# Reviewing a minibinder against a bacterial pyrophosphokinase

The binder covers a stretch of loops and short strands, with the edge of a helix, in the C-terminal half of 2-amino-4-hydroxy-6-hydroxymethyldihydropteridine pyrophosphokinase from Candidatus Omnitrophota. This surface mixes nonpolar side chains with exposed backbone and a few charges. All structures and verdicts here are computed, and none reflects a measured affinity.

Target sequence, possibly one domain of the protein: MSIAYLGIGGNIGDRGASCEEAVSRLRSAEEIEVLRYSEFYLTEPVSGPPQEDYLNGVLKIKTGIFPEKLLSILKGIENDMGRRPAGRNHPRIIDIDILLYDSVVMRTDNLTIPHPRMHERYFVLRGLAEIAPDVVHPALGKTITELFKRLCSLSQASTI

Starting binder, with three helices and 64 residues: SREEFRRLAREIAEIARRAGLDEYDVQQLIYTVEYLLDLGYELSREDLEAIVERYRKFKEAEAQ

The two are predicted to dock like this:
């Protein structure tokens, strides 16, 4: 059995319902147990028009499924939830990414673990810091907390 | 580059094997080199040695 961390995000529609549905489908899959999840964060929670909602959250799962098959299952969930609409309705688009899978580092044509951009994504690191602060990114050799602090430092410098 | 990757992959594999790591571990370390190169890191021999040592520490912690 392995521990994996998944990123869940969406950029259209009622993302709260889409994220809940994605978690429900994951819990229904055999050999996947959802152990924890972070709070889900909106990218622009304060200002602007009635939102361009980009909701982000992180899950910790326990699984007996190897990384490539896990990816296939996640893509199946994405496809089923974002199936091609027949009409004018915009599809609800949900992205489910593998962020970490134990201490595995791997790269195939379709899969890179750890996720190649996870250390650049504020809400991914914020969610991971909430549920897995001491987990080490196996390629970068830093804890989630260290990566999060570094990113916050860079964001502060860019703002200033 | 592909040539730089092949050179560094051979070097980290040699370091790992001398440290007693098996071929599964060697492949993990080669992937780590590729991952870091794709992010734009430059890797010296000292960096490769640190990567192998960090990996060994993780393996020891898992065995406990």
């Amino acid at each position: 059995m392995s521990i994996a961390y998944l990123g869940i995000g969406g950029n259209i529609g009622d993302r709260g319902a889409s994220c809940e549905e994605a978690v429900s489908r994951l819990r229904s899959a055999e050999e996947i147990e959802v152990l924890r999840y972070s709070e889900f964060y909106l990218t622009e929670p304060v200002s602007g028009p009635p939102q361009e909602d980009y909701l982000n959250g992180v899950l910790k799962i326990k699984t007996g499924i190897f990384p490539e098959k896990l990816l296939s299952i996640l893509k199946g969930i994405e496809n089923d939830m974002g199936r091609r609409p027949a009409g004018r309705n915009h599809p609800r688009i949900i992205d489910i990414d593998i962020l970490l899978y134990d201490s595995v580092v791997m790269r195939t044509d379709n899969l890179t673990i750890p996720h190649p951009r996870m250390h650049e994504r504020y809400f991914v690191l914020r969610g991971l810091a909430e549920i897995a602060p001491d987990v080490v990114h196996p390629a970068l050799g830093k804890t989630i907390t260290e990566l999060f602090k570094r990113l916050c430092s860079l964001s502060q410098a860019s703002t200033i | 580059s592909r040539e730089e990757f092949r050179r560094l992959a051979r070097e980290i594999a040699e370091i790992a094997r001398r440290a007693g790591l098996d071929e599964y571990d060697v492949q993990q370390l080669i992937y780590t080199v590729e991952y870091l190169l794709d992010l734009g890191y430059e890797l010296s021999r000292e960096d490769l040695e640190a990567i192998v040592e960090r990996y060994r520490k993780f393996k020891e912690a898992e065995a406990q």

Residues numbered above 100 are the target's, and all others are the binder's. Each candidate is made from the current lead, initially the starting binder, and compared with it.

## 1. T32I and L36I

Both positions lie on helix 2, where Thr32 rests against the target's Ala139 and Leu36 grazes Ala139 and Leu140. The pair is predicted to be harmful. No reliable pose emerges, so the new contacts are unknown. Isoleucine may crowd position 32, or its branching near the backbone may suit position 36 poorly.

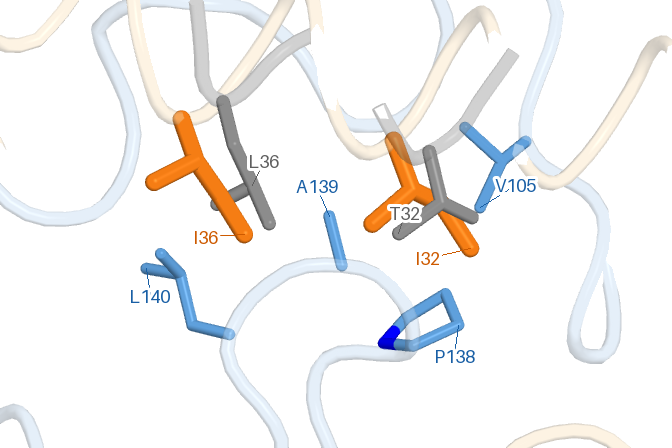
T32I and L36I near Ala139 and Leu140, with old side chains in gray, new ones in orange and target residues in blue. Here and below, any dashes link polar atoms that lie close in one sampled model; a bond that most other predictions lack is treated as absent in the text.

## 2. L39W and R54D

Leu39 on helix 2 lies against the target's His119. Arg54 on helix 3 hydrogen-bonds to the backbone of Pro138 and Ala139 and leans on Gly141. The calculation disfavors this candidate and cannot place it with confidence. Tryptophan may be too large, and aspartate cannot donate hydrogen bonds to backbone carbonyls as arginine can.

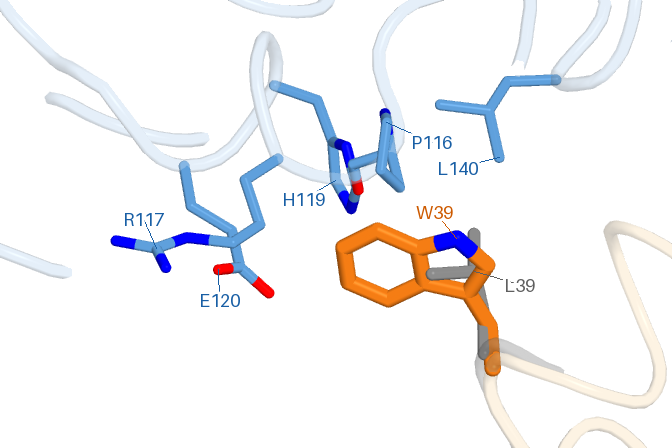
L39W near His119 and Leu140, with the candidate overlaid on the lead's pose.

## 3. E14A and F58I

Glu14 on helix 1 has no lasting target contact, while Phe58 on helix 3 presses on the target's Val136. These mutations are predicted to be helpful, and both enter the current lead. Ala14 stays clear of the target, and Ile58 only brushes Ser103 and Val136. The contacts do not explain the gain, though a smaller residue at 58 might let the helices settle better.

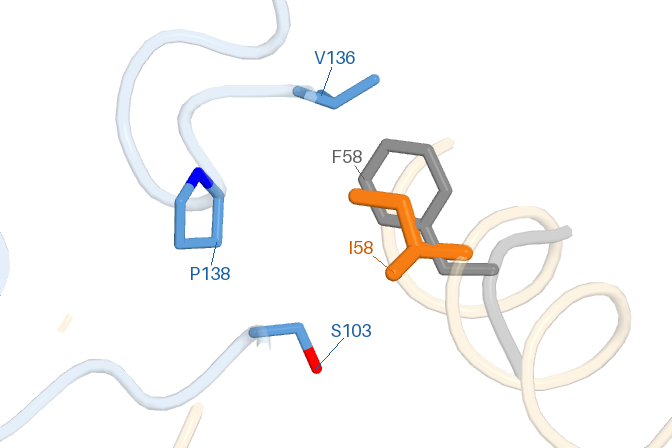
F58I beside Ser103, Val136 and Pro138.

## 4. L36Q, L39Y and R54Y

Leu36 skims the target's Ala139 and Leu140, Leu39 meets His119, and Arg54 bonds to the Ala139 backbone while touching Gly141. The combination is strongly disfavored, with no dependable pose. Replacing both leucines with more polar residues could weaken a nonpolar patch, and a rigid tyrosine may fit poorly where arginine can bend.

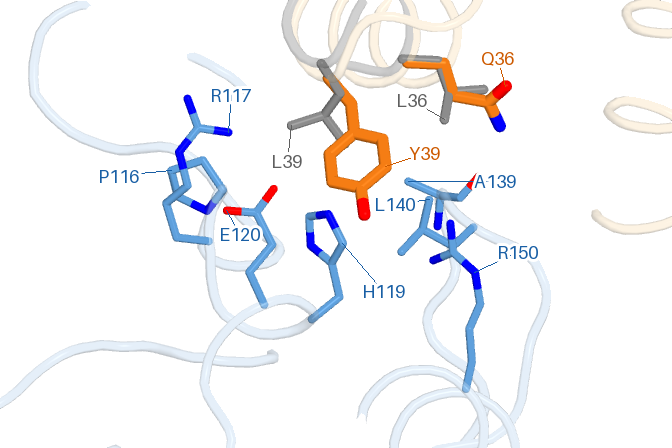
L39Y and L36Q near His119, Ala139 and Leu140, with the candidate overlaid on the lead's pose.

## 5. Q28N and E49R

Gln28 on helix 2 hydrogen-bonds to the backbone of the target's Val105, and Glu49 on helix 3 makes no persistent contact. Together the mutations are predicted to be harmful. The binder's placement becomes uncertain, leaving it unclear whether the shorter amide, the charge reversal or their combination is responsible.

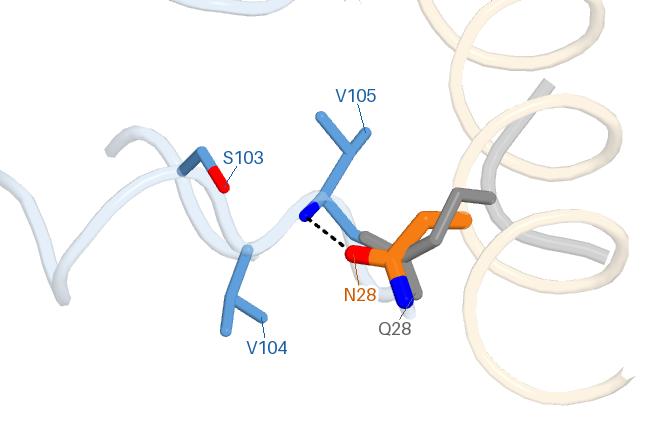
Q28N beside Ser103, Val104 and Val105.

## 6. L21F and Y31N

Leu21 sits in a binder loop without steady target contact. Tyr31 on helix 2 lies across the target's Val105, Met106 and Arg107. The calculation strongly favors this pair, which is carried forward.

Phe21 remains off the interface, while Asn31 touches Val105 and hydrogen-bonds to its backbone. Tyr35 now reaches Val105 too, and Ile58 settles against Val136 and Pro138, although Glu34 loses its packing against Arg107. A small amide plausibly lets helix 2 sit closer than the ring does, but Phe21 may also contribute through the binder's fold.

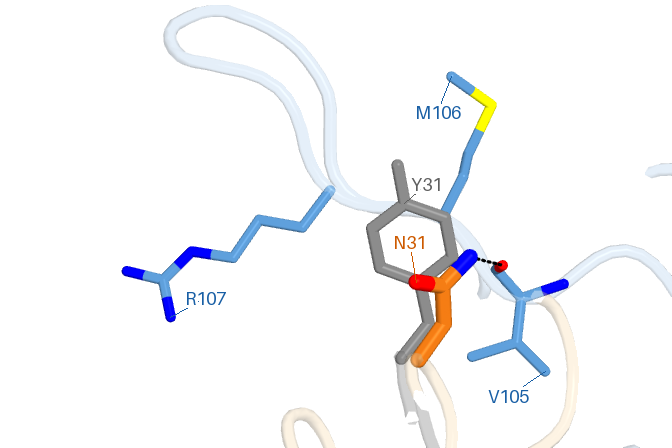
Y31N beside Val105, Met106 and Arg107.

## 7. S44D and K59R

Ser44, in a binder loop, has no regular target partner, and Lys59 on helix 3 just reaches the target's Ser103. The mutations are predicted to be harmless but bring no gain, so the current lead stays. Asp44 remains out of contact, and Arg59 keeps both the positive charge and the glancing touch.

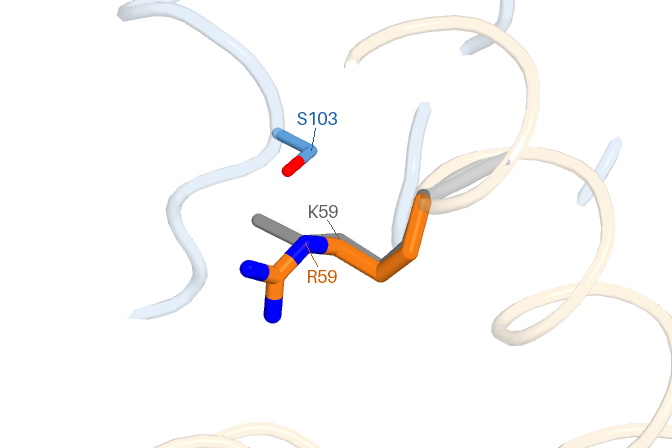
K59R beside Ser103.

## 8. L36M and E62Y

Leu36 lightly touches the target's Ala139 and Leu140. Glu62, near the end of helix 3, hydrogen-bonds to both the backbone and side chain of Ser103. This candidate is disfavored by the calculation. Met36 brushes only Ala139 and Tyr62 merely skims Asp102, while Arg54 gains contact with Leu140. Losing the Ser103 bonds is the likeliest cost, since a carboxylate can accept hydrogen bonds from backbone and hydroxyl at once.

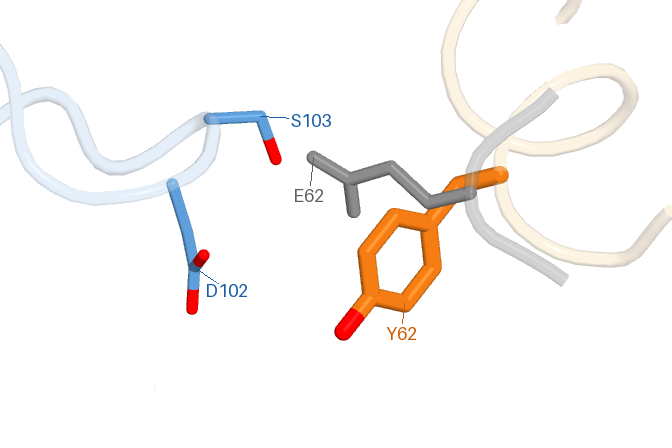
E62Y beside Asp102 and Ser103.

## 9. E34L, L36S and E62H

Glu34 on helix 2 grazes the target's Arg107, Leu36 grazes Ala139 and Leu140, and Glu62 bonds to Ser103. The set is predicted to be very harmful, and no trustworthy pose results. It removes acids from beside an arginine and a serine and strips away a nonpolar side chain, any of which could matter.

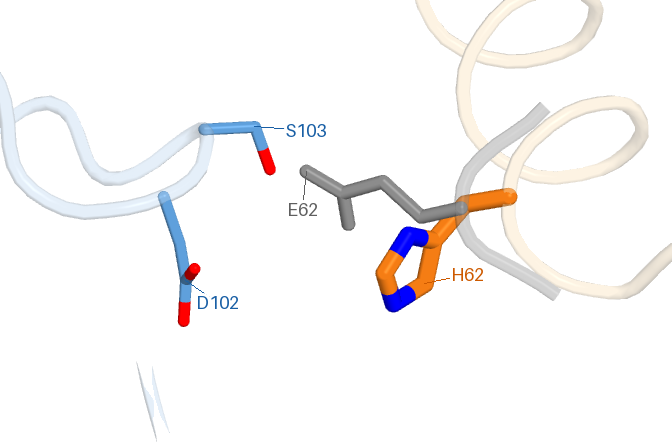
E62H near Asp102 and Ser103, with the candidate overlaid on the lead's pose.

## 10. Q28R and E34K

Gln28 bonds to the target's Val105 backbone, and Glu34 sits at the fringe of Arg107. The calculation heavily disfavors the pair and finds no convincing placement. Lysine would bring positive charge toward Arg107, and arginine may be too long for the space beside Val105.

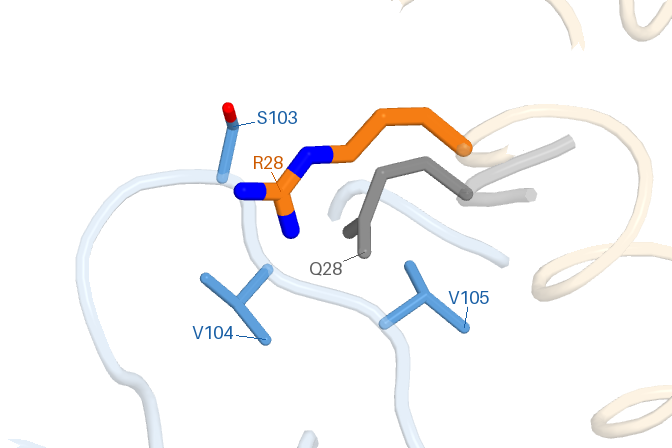
Q28R beside Ser103, Val104 and Val105.

## 11. E3A, R6E and Q28N

Glu3 and Arg6 on helix 1 have no stable target contacts, while Gln28 bonds to the target's Val105 backbone. This combination is predicted to be helpful and becomes the current lead.

Ala3 and Glu6 stay off the interface. Asn28 bonds to the backbone of both Ser103 and Val105 and nestles against Val104 and Val105, suggesting that the shorter amide fits this segment closely. Q28N also appears in the disfavored candidate 5, so the difference may lie with E49R there, the helix 1 mutations here, or the arrival of Phe21 and Asn31 in between.

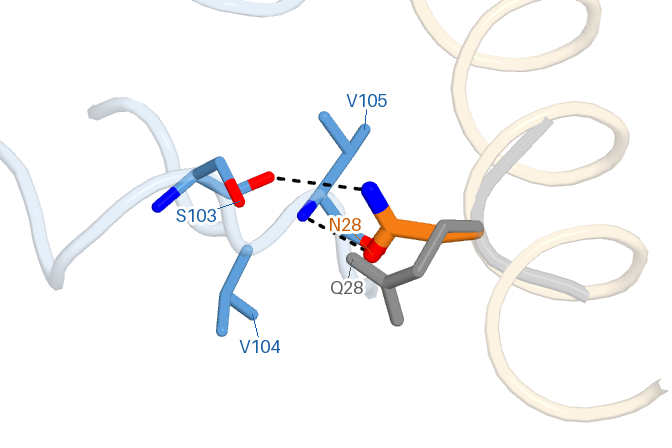
Q28N with Ser103, Val104 and Val105.

## 12. Y24F, T32R and R54I

Tyr24 on helix 2 brushes the target's Val104, and Thr32 rests on Ala139. Arg54 now bonds to the backbone of Ala139 and Leu140 and lies along Leu140 and Gly141. These mutations are strongly disfavored, and the pose is unresolved. Arginine may overfill the space at 32, while isoleucine at 54 offers the loop no side-chain hydrogen bonds.

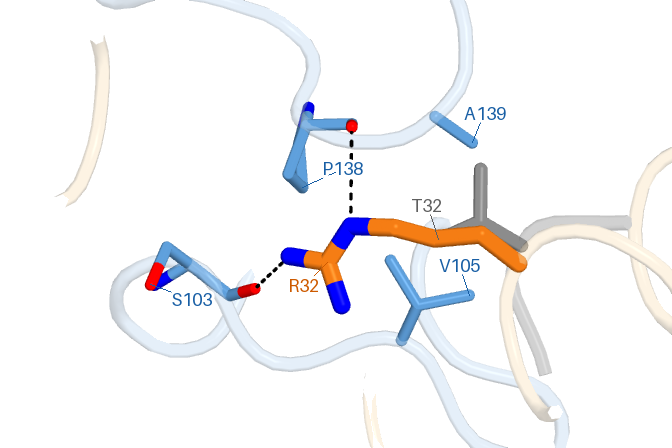
T32R near Val105, Pro138 and Ala139.

## 13. E34T, Y35W and Y55F

Glu34 forms a salt bridge with the target's Arg107, and Tyr55 on helix 3 skims Ser103. Tyr35 on helix 2 sits among Val105, Thr112, Pro114, His137 and Ala139, hydrogen-bonding to His137 and the backbone of Pro114 and His115. The calculation predicts considerable harm.

Trp35 spreads onto Pro116, His119 and Leu140 and keeps the Pro114 bond, but loses those to His115 and His137. Thr34 gives up the salt bridge, Phe55 still skims Ser103, and Asn28 loses hold of Ser103 and Val104. Broader packing apparently fails to make up for the lost polar contacts.

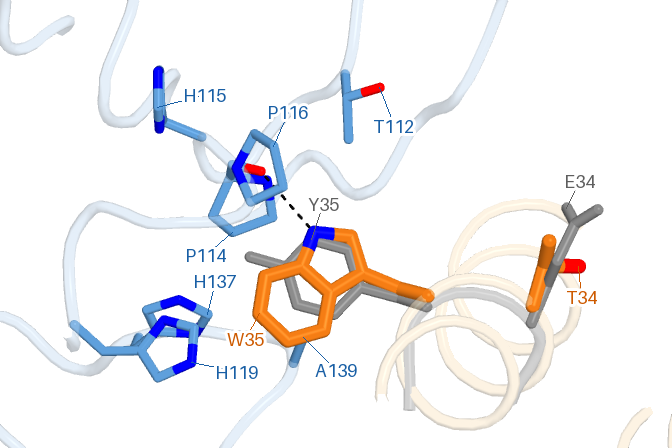
Y35W and E34T near Pro114, His115, His119 and His137.

## 14. R54N and K59R

Arg54 runs along the target's loop from Ala139 to Gly141, bonding to its backbone, and Lys59 grazes Ser103. The pair is predicted to be very harmful. Asn54 only brushes Gly141, while Arg59 keeps the light touch on Ser103. Asparagine seems too short to make arginine's bonds, but that does not establish which mutation causes the drop.

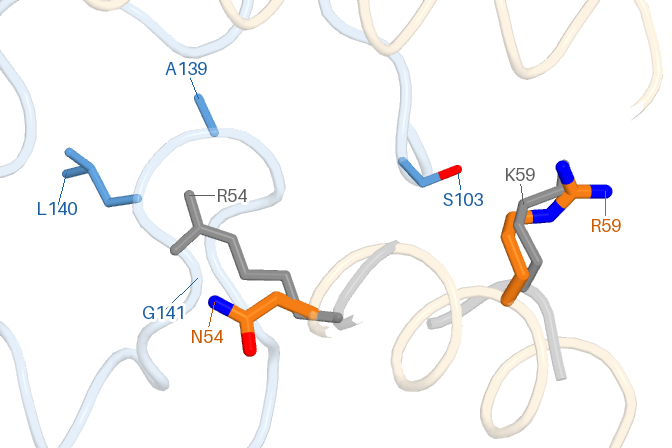
R54N and K59R near Ser103, Ala139, Leu140 and Gly141.

## 15. T32V, E34K and Y35H

Thr32 touches the target's Ala139, Glu34 pairs with Arg107, and Tyr35 bonds to Pro114, His115 and His137. The calculation disfavors this candidate, which adopts a different pose. Val32 meets Leu151 and Cys152, His35 bonds to Tyr122 and touches Phe148 and Cys152, and Lys34 has no steady partner. Losing the tyrosine hydroxyl while reversing the charge facing Arg107 plausibly undermines the original site.

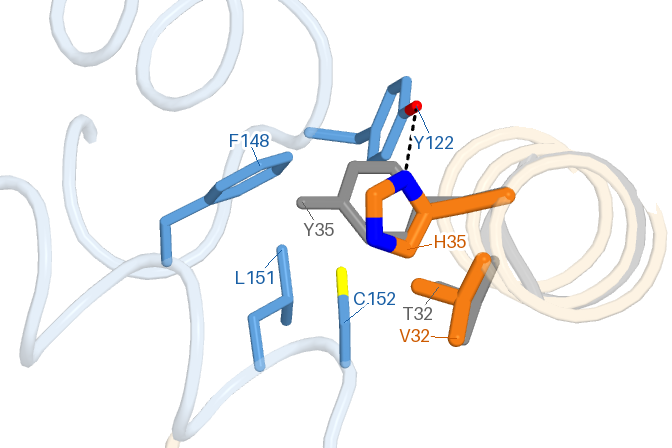
Y35H and T32V near Tyr122, Phe148, Leu151 and Cys152, with the earlier binder overlaid on this candidate's pose.

## 16. S44D and K59R

The mutations of candidate 7 return on the updated lead, where Ser44 still lacks a target partner and Lys59 skims the target's Ser103. This time they are predicted to be harmful. Asp44 and Arg59 leave those contacts essentially unchanged, so the interface offers no explanation.

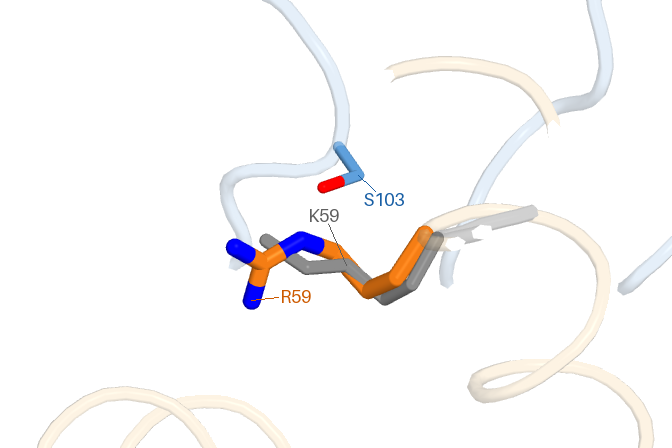
K59R next to Ser103.

## 17. Y41E and R54N

Tyr41, in the loop after helix 2, leans on the target's Leu140, and Arg54 bonds to the Ala139 and Leu140 backbone. The pair is predicted to be harmless, and the current lead is retained. Glu41 loses target contact, and Asn54 only grazes Val136, Pro138 and Gly141. The original contacts therefore appear dispensable here, which argues against blaming R54N alone for candidate 14.

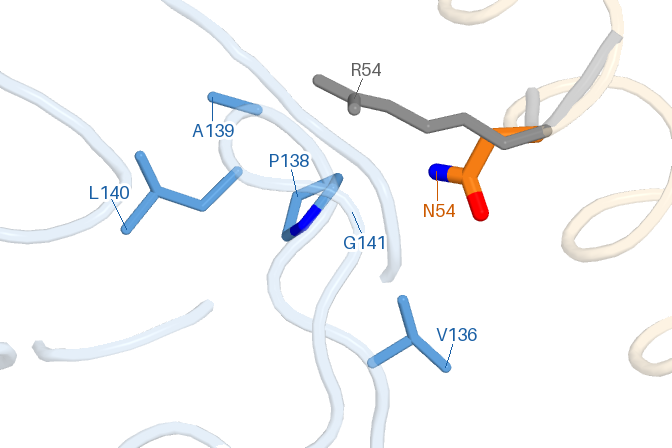
R54N near Val136, Pro138 and Gly141.

## 18. N31D and E62D

Asn31 bonds to the target's Val105 backbone and touches Val105 and Met106. Glu62 bonds to Ser103 while sitting near the like charge of Asp102. Despite their conservative look, these mutations are strongly disfavored by the calculation, and no reliable pose remains. Asp31 cannot donate a hydrogen bond as the amide can, and Asp62 may fall short of Ser103 while keeping a negative charge near Asp102.

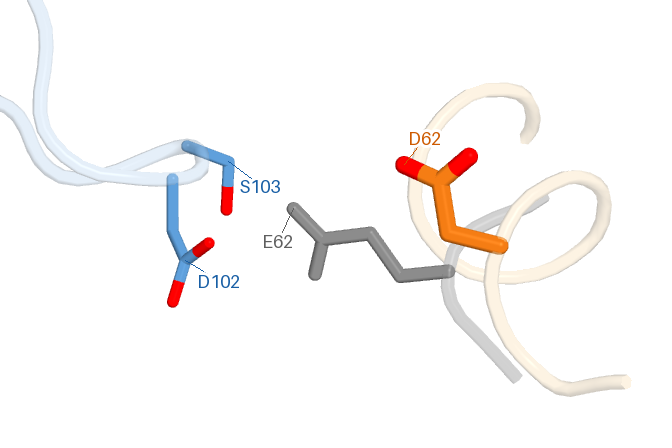
E62D near Asp102 and Ser103, with the candidate overlaid on the lead's pose.

## 19. A50E and R54N

Ala50 on helix 3 makes no lasting target contact, and Arg54 bonds to the backbone of the target's Ala139 and Leu140. The calculation is indifferent to this pair, so it is not adopted. Glu50 stays out of contact, Asn54 brushes Gly141, and Leu36 now rests on Ala139. Asn54 is again tolerated, this time also alongside a new glutamate, which hints that its effect depends on the accompanying mutation.

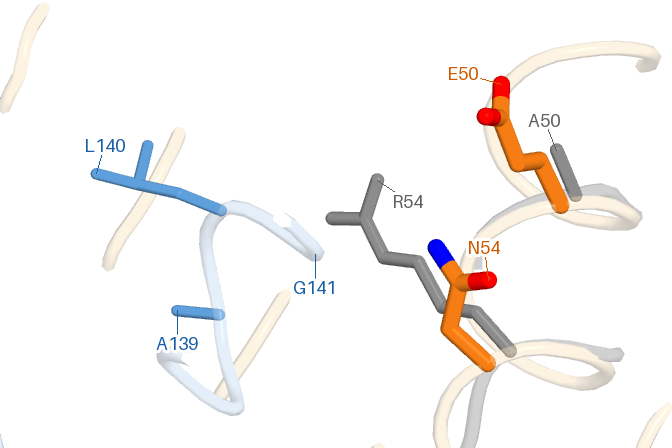
R54N and A50E near Ala139, Leu140 and Gly141.

## The resulting design

Candidate 11 is the best overall, with a confidently predicted interface that is strongly favored over the starting one. It carries E3A, R6E, E14A, L21F, Q28N, Y31N and F58I.

Its sequence: SRAEFERLAREIAAIARRAGFDEYDVQNLINTVEYLLDLGYELSREDLEAIVERYRKIKEAEAQ

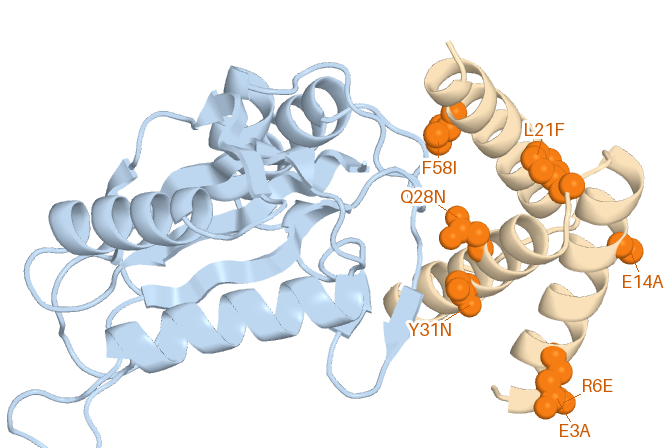
The whole complex, with the target in pale blue, the binder in pale orange and side chains that differ from the start as orange spheres.

## What this target wants

The predictions favor short, neutral amides at binder positions 28 and 31, where they hydrogen-bond to the target's backbone at Ser103 and Val105. They favor tyrosine at 35, with its ring among nonpolar groups and its hydroxyl within reach of Pro114, His115 and His137. Acids at 34 and 38 complement Arg107, and glutamate at 62 reaches Ser103 despite the nearby Asp102. Modest side chains complete the modelled fit: Thr32 on Ala139, Leu36 nearby, Leu39 on His119 and Ile58 on Val136 and Pro138. Arg54 and Tyr41 cover the loop around Leu140, though their contacts can be lost in some combinations without predicted cost.

The calculation disfavors candidates with positive charge at 28 or 34, larger residues at 32 or 39, aspartate at 31, or any tested replacement of Tyr35, Leu36 or Glu62. Because every candidate combines mutations, these preferences remain inferences. They point toward compact side chains that meet the target's exposed backbone, and away from bulk added at the expense of those hydrogen bonds.